Side-chain substitutions in a minibinder for a fungal CBM20 domain

The target was the CBM20 domain of AA13 family lytic polysaccharide monooxygenase A from Pyricularia oryzae.

Target sequence: ATPAASVAVTFRSKTTTSVGQTVKIAGSIAQLGGWDASKAPALSASQYTSSNPLWTTTISLPAGATFEYKFIRVESSGAVTYESGANRVYTVPRDCAGTATVDTAWK

Starting binder sequence: SADEDDEILQRKLIQMHNAAEQAKAAGSPHFARYMRIFKHYYRRYRRARDNGDDEELGRLVTEFTAEQAEALSQ

This is the structural model for those sequences.
Amino acid sequence: ATPAASVAVTFRSKTTTSVGQTVKIAGSIAQLGGWDASKAPALSASQYTSSNPLWTTTISLPAGATFEYKFIRVESSGAVTYESGANRVYTVPRDCAGTATVDTAWK
Amino acid sequence: SADEDDEILQRKLIQMHNAAEQAKAAGSPHFARYMRIFKHYYRRYRRARDNGDDEELGRLVTEFTAEQAEALSQ
């Protein structure tokens, strides 16, 4: 038996945006849309401020899963901009906490 | 101050637009209302900013804060 089968993973991205831009998280697993930007989960700007431009989402993911992801910025036109560099890699913890937090800033 | 009002309004506009987009993605009946609120205040904000109308910026902070809070409490 493992502690939790699923973990509530909170993704936090500090990304300064203009009015009309939104942020999503795209990645290799189905829960992140399988790299299809149109299926990628949107992040929430509910905690966004100019001094702390925070975008967040919480996604339930299988414990122990390893996947690649990138944040994307969607313009009001629908154009998609991926963050630069290599894909990020994350492994979902196999502990008893049941939650995890991933802190990032747009690169 | 006008700078503080501008910062508050930009934050609220970002948040209101995001709420509308999330409602759209979820098929929520709230989408149309959130988008109307966003478009209404964005138009007035841009006009006030472009005209240097600091009194209107202050009015917008008061009005938008109340309307956004009421809409998102649904």
């Amino acid at each position: 038996a493992t502690p939790a089968a699923s973990v509530a993973v909170t993704f936090r991205s500090k990304t300064t945006t203009s009015v009309g831009q939104t942020v999503k998280i795209a990645g290799s697993i189905a829960q992140l849309g399988g790299w299809d930007a149109s299926k990628a989960p949107a992040l929430s700007a509910s905690q966004y401020t100019s001094s702390n431009p925070l975008w967040t989402t919480t996604i339930s993911l299988p414990a122990g899963a390893t996947f690649e992801y990138k944040f994307i910025r969607v313009e009001s036109s629908g154009a998609v901009t991926y963050e630069s560099g290599a894909n990020r890699v994350y492994t979902v913890p196999r502990d008893c906490a049941g939650t995890a937090t991933v802190d990032t800033a747009w690169k | 101050s006008a700078d503080e009002d501008d910062e508050i309004l930009q934050r609220k506009l970002i948040q209101m637009h995001n709420a509308a987009e999330q409602a759209k993605a979820a098929g929520s009946p709230h989408f149309a209302r959130y988008m109307r609120i966003f478009k209404h205040y964005y138009r007035r904000y841009r006009r006030a900013r472009d005209n240097g109308d600091d009194e209107e910026l202050g009015r917008l902070v008061t009005e938008f804060t109340a309307e956004q809070a009421e809409a998102l409490s649904q």

All structures and effects here came from computing and comparing predicted complexes, not from measurement.

The first design was Q15F/Q22H. The binder's Gln15 had hydrogen-bonded to the target backbone at Ala45, Ser46 and Tyr48, while its Gln22 rested against target Ser44. Judged against the target, the variant showed a large loss in predicted affinity. It had no reliable placement to inspect, but phenylalanine's inability to make those bonds may have contributed.

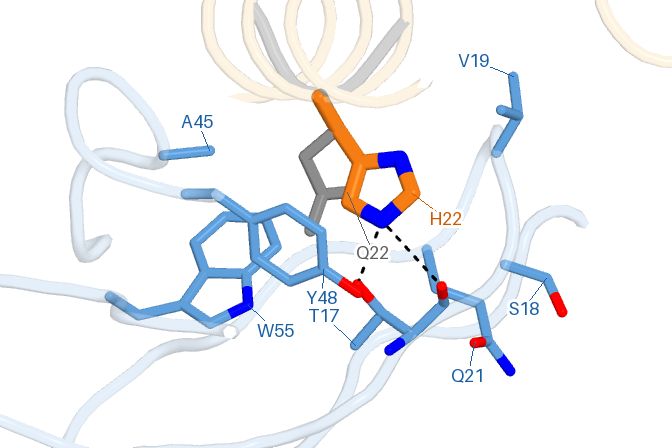
Q22H near target Val19, Tyr48 and Trp55, with the old binder overlaid on the new pose, the old side chain gray, the new one orange and target residues blue. In every panel, a dashed line is a polar contact in that particular model; only those that persist from model to model count as bonds in the text.

E7T/I14W changed the binder's Glu7, which had hydrogen-bonded to target Ser50, and Ile14, which had nestled among target Ser18, Val19, Tyr48 and Trp55. The computed binding call was a large loss against the start. The docking was uncertain. Threonine may have been too short, or tryptophan too bulky.

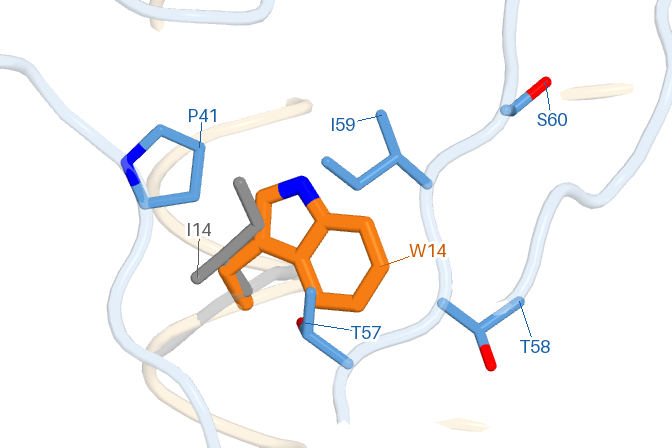
I14W near target Pro41, Thr57 and Ile59, with the old binder overlaid on the new pose.

In N18L/Y42I, the binder's original Asn18 had bonded to the backbone of target Leu43 and Ala45 and touched Ser44 and Trp55, while its Tyr42 lay against target Val19. The pair produced far weaker predicted binding than the start. No dependable arrangement emerged, and either substitution could have been responsible.

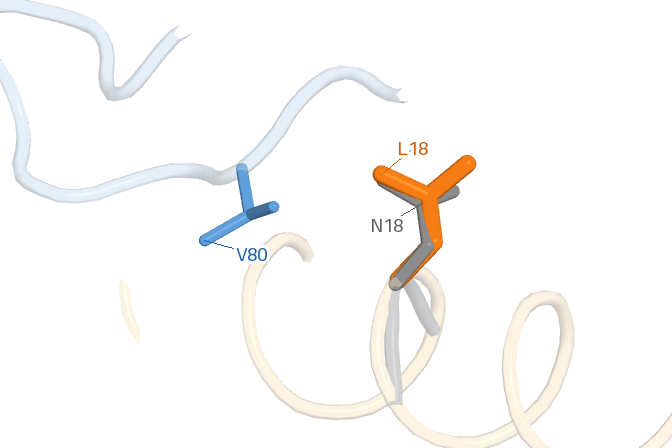
N18L near target Val80, with the old binder overlaid on the new pose.

Q10K/E21W replaced binder residues Gln10 and Glu21, which had only grazed target Val19 and Thr22, respectively. In the prediction, the change seemed to hurt badly. The binder's position became uncertain, which such light contacts did not explain.

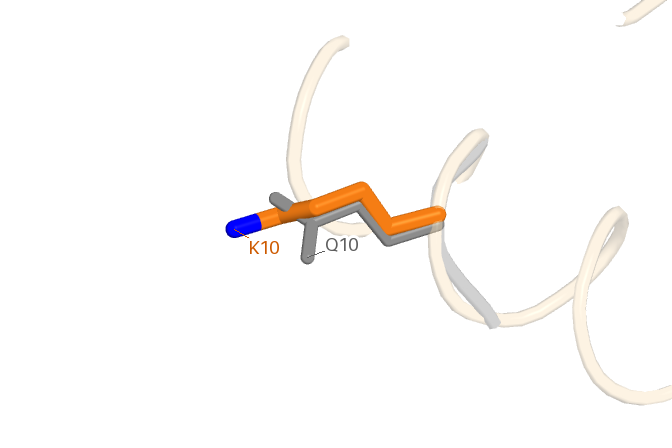
Q10K, with no target residue close enough to draw.

I14M/Q22A altered the binder's Ile14, beside target Tyr48 and Trp55, and its Gln22, beside target Ser44. Compared with the start, this variant suffered a large loss in modelled affinity. There was no trustworthy pose. Flexible methionine may have fitted less well than branched isoleucine, though its effect was inseparable from the alanine's.

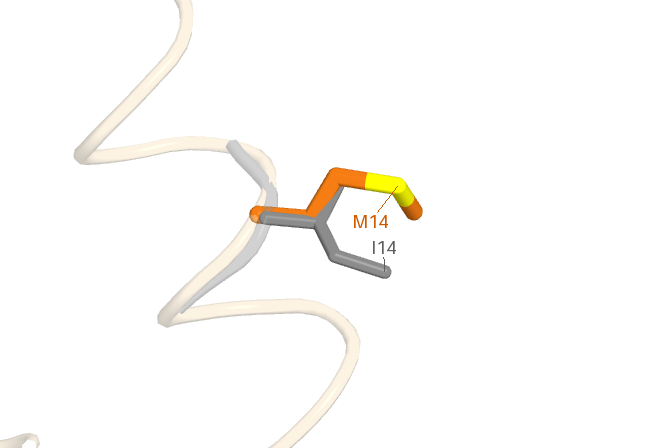
I14M, with the old binder overlaid on the new pose and no target residue close enough to draw.

I14L/N18M exchanged Ile14 and Asn18, the binder residues that had leaned on target Trp55. The predicted call was a large loss, without a convincing placement. Both new side chains were hydrophobic, so greasiness alone apparently did not satisfy this patch.

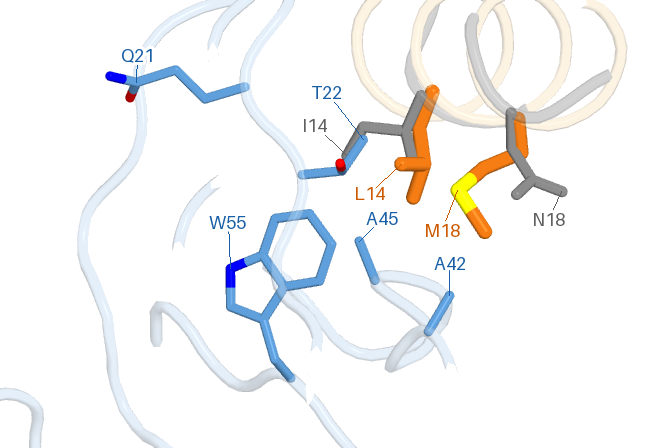
I14L/N18M near target Ala45 and Trp55, with the old binder overlaid on the new pose.

H17L/Q22D replaced the binder's His17, which had covered target Gly20, and Gln22, the neighbor of target Ser44. The result was far weaker modelled binding, and the starting design remained the current lead. The complex was too uncertain to show why.

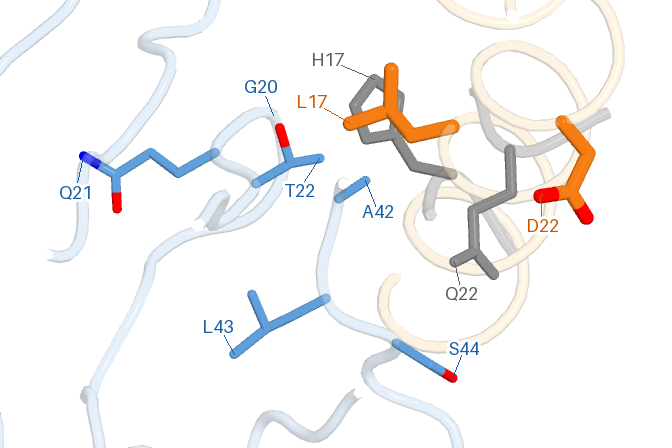
H17L/Q22D with target Gly20, Thr22 and Ser44.

R11E reversed the charge of the binder's Arg11, which had lain along target Tyr48 and Thr49. This change seemed to help predicted binding greatly, and the design became the current lead. Glu11 touched target Thr49 and Ser50 and hydrogen-bonded to both the backbone and side chain of Ser50. A carboxylate readily accepts bonds from a backbone amide and a hydroxyl, which probably outweighed the lost bond between binder Gln15 and target Ala45.

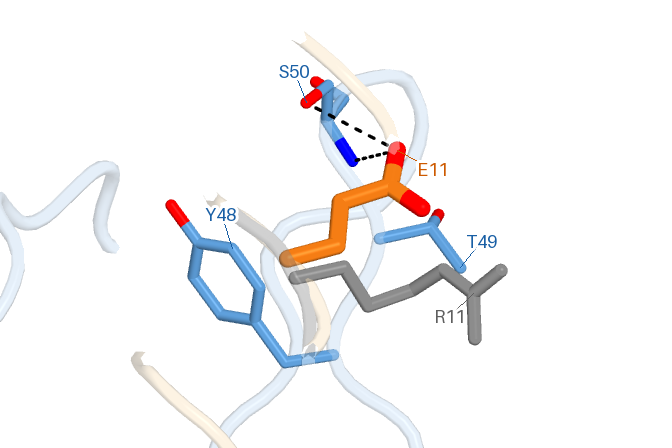
R11E with target Tyr48, Thr49 and Ser50.

F31A/Q68L, built on R11E, changed Phe31 and Gln68 in the binder's second and third helices, neither in steady contact with the target. The variant showed essentially no change in predicted affinity and was not kept. The new residues made no lasting contact either, the likely reason.

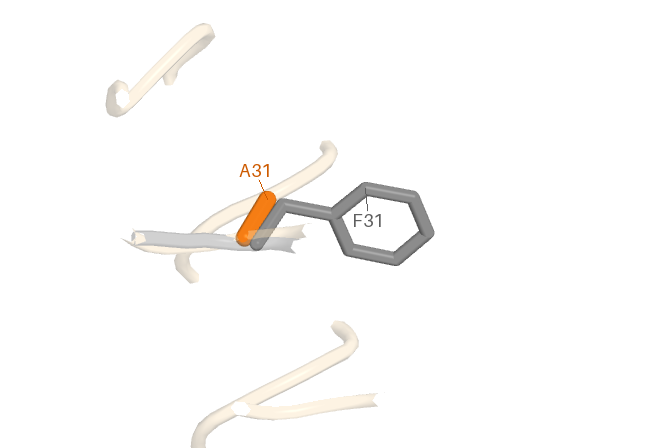
F31A, with no target residue close enough to draw.

H17N shortened the binder side chain lying over target Gly20. The computed call was a loss against the current lead. Asn17 merely brushed target Gly20, Gln21 and Thr22. Glycine leaves its backbone exposed, and histidine's flat ring probably covered it better.

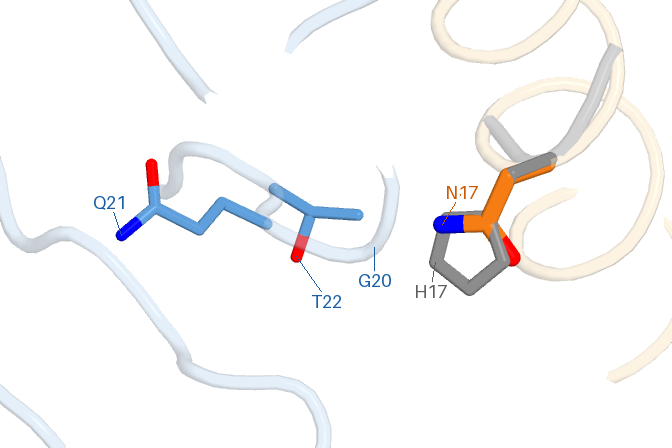
H17N with target Gly20, Gln21 and Thr22.

E11Y/Q15T replaced the binder's Glu11, bonded to target Ser50, and Gln15, bonded to the backbone of target Tyr48. It produced far weaker predicted binding than the current lead. Tyr11 lay against target Tyr48 and Thr49, while Thr15 scarcely reached target Ala45 and Tyr48. Binder Gln22 gained a bond to target Ser44, but neither binder position 7 nor 11 still held target Ser50, a plausible cost.

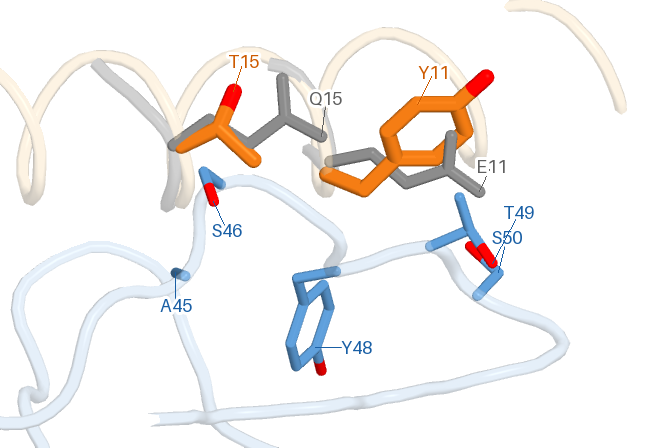
E11Y/Q15T with target Ala45, Tyr48, Thr49 and Ser50.

H17M/Y42M swapped the binder rings resting on target Gly20 and Val19 for methionines. The change seemed to hurt modelled binding severely. Both methionines kept those partners, but binder Glu7 lost its bond to target Ser50, and binder Asn18 lost contact with target Trp55. Perhaps the flexible replacements let the binder sit differently.

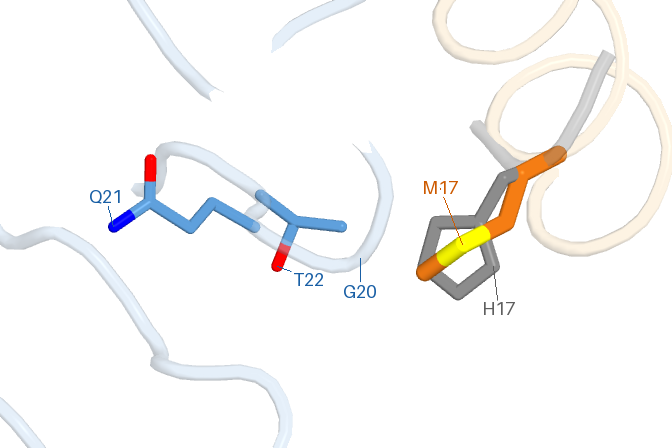
H17M with target Gly20, Gln21 and Thr22.

E11L/N18Q changed the binder's Glu11, a partner of target Ser50, and Asn18, bonded to the backbone of target Leu43 and Ala45. Against the current lead, the variant showed a large loss in computed affinity. Leu11 touched target Tyr48 and Thr49 but could not bond to Ser50, and Gln18 kept only the Leu43 bond. These losses likely outweighed gains elsewhere, including a restored bond from binder Gln15 to target Ala45.

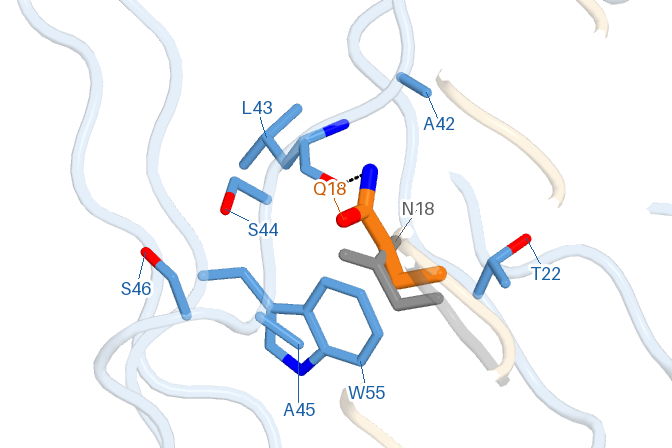
N18Q with target Leu43, Ser44, Ala45 and Trp55.

D3E/N18A altered the binder's Asp3, which had no steady target contact, and Asn18, with its bonds to target Leu43 and Ala45. The predicted call was a gain, and both substitutions joined R11E in the current lead. Glu3 found no steady partner. Ala18 gave up the bonds but still touched target Ala45 and Trp55, while binder Gln10, Gln15 and His17 gained packing against target Val19, Ala45 and Thr22, respectively. Small alanine may have let the helix settle closer, although it was never tested alone.

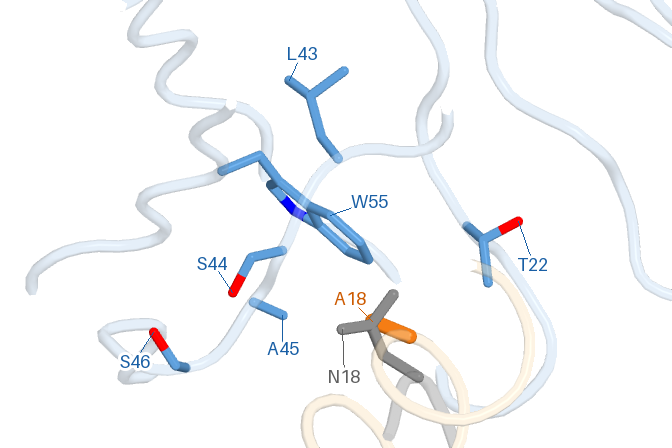
N18A with target Leu43, Ala45 and Trp55.

A25Q/Y45F changed the binder's Ala25 and Tyr45, neither of which had consistently touched the target. It produced slightly tighter predicted binding and was kept. Gln25 hydrogen-bonded to the backbone of target Ala40 and Ala42 and rested against Pro41 and Ala42. Binder Phe45 made no steady contact, and binder Glu21 lost its packing against target Thr22. Glutamine's longer reach was the likelier source of the small gain, though no design isolated it.

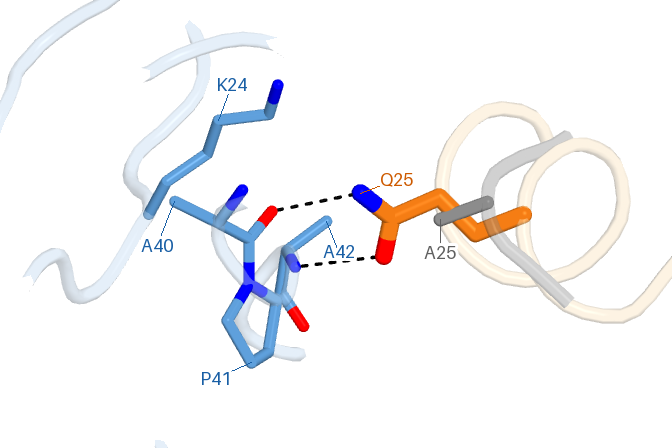
A25Q with target Ala40, Pro41 and Ala42.

The best design overall was D3E/R11E/N18A/A25Q/Y45F, which had a confidently modelled interface and was predicted to bind far better than the start.

Final binder sequence: SAEEDDEILQEKLIQMHAAAEQAKQAGSPHFARYMRIFKHYYRRFRRARDNGDDEELGRLVTEFTAEQAEALSQ

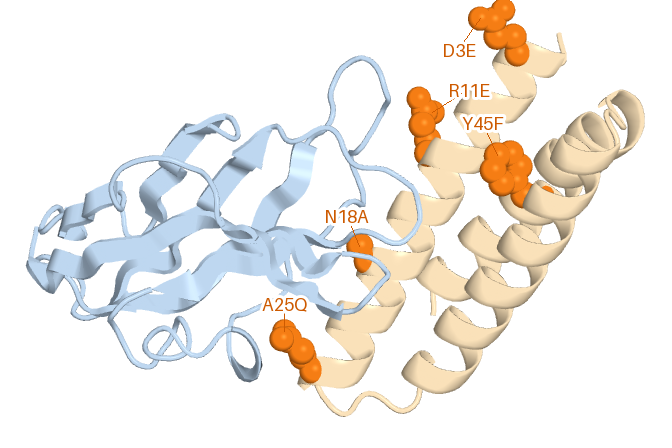
The final complex, with the target pale blue, the binder pale orange and side chains that differ from the start as orange spheres.

For this target, the predictions favored an interface carried by the binder's first helix. The clearest preference was glutamate at position 11, sharing target Ser50 with Glu7. Histidine suited position 17, over target Gly20, better than asparagine did. Paired substitutions suggested keeping Ile14 against target Tyr48 and Trp55, Gln15 bonded to the target backbone, Gln22 beside target Ser44, and second-helix Tyr42 on target Val19, which binder Gln10, Leu13 and Phe38 also surrounded. They also pointed to a small residue at binder position 18 and, more weakly, a glutamine at 25 to reach the target backbone.

The predictions argued against giving up the Ser50 bonds, reshaping the binder's Ile14, or placing leucine, methionine or glutamine at its position 18, although each of these warnings came from designs with a second substitution.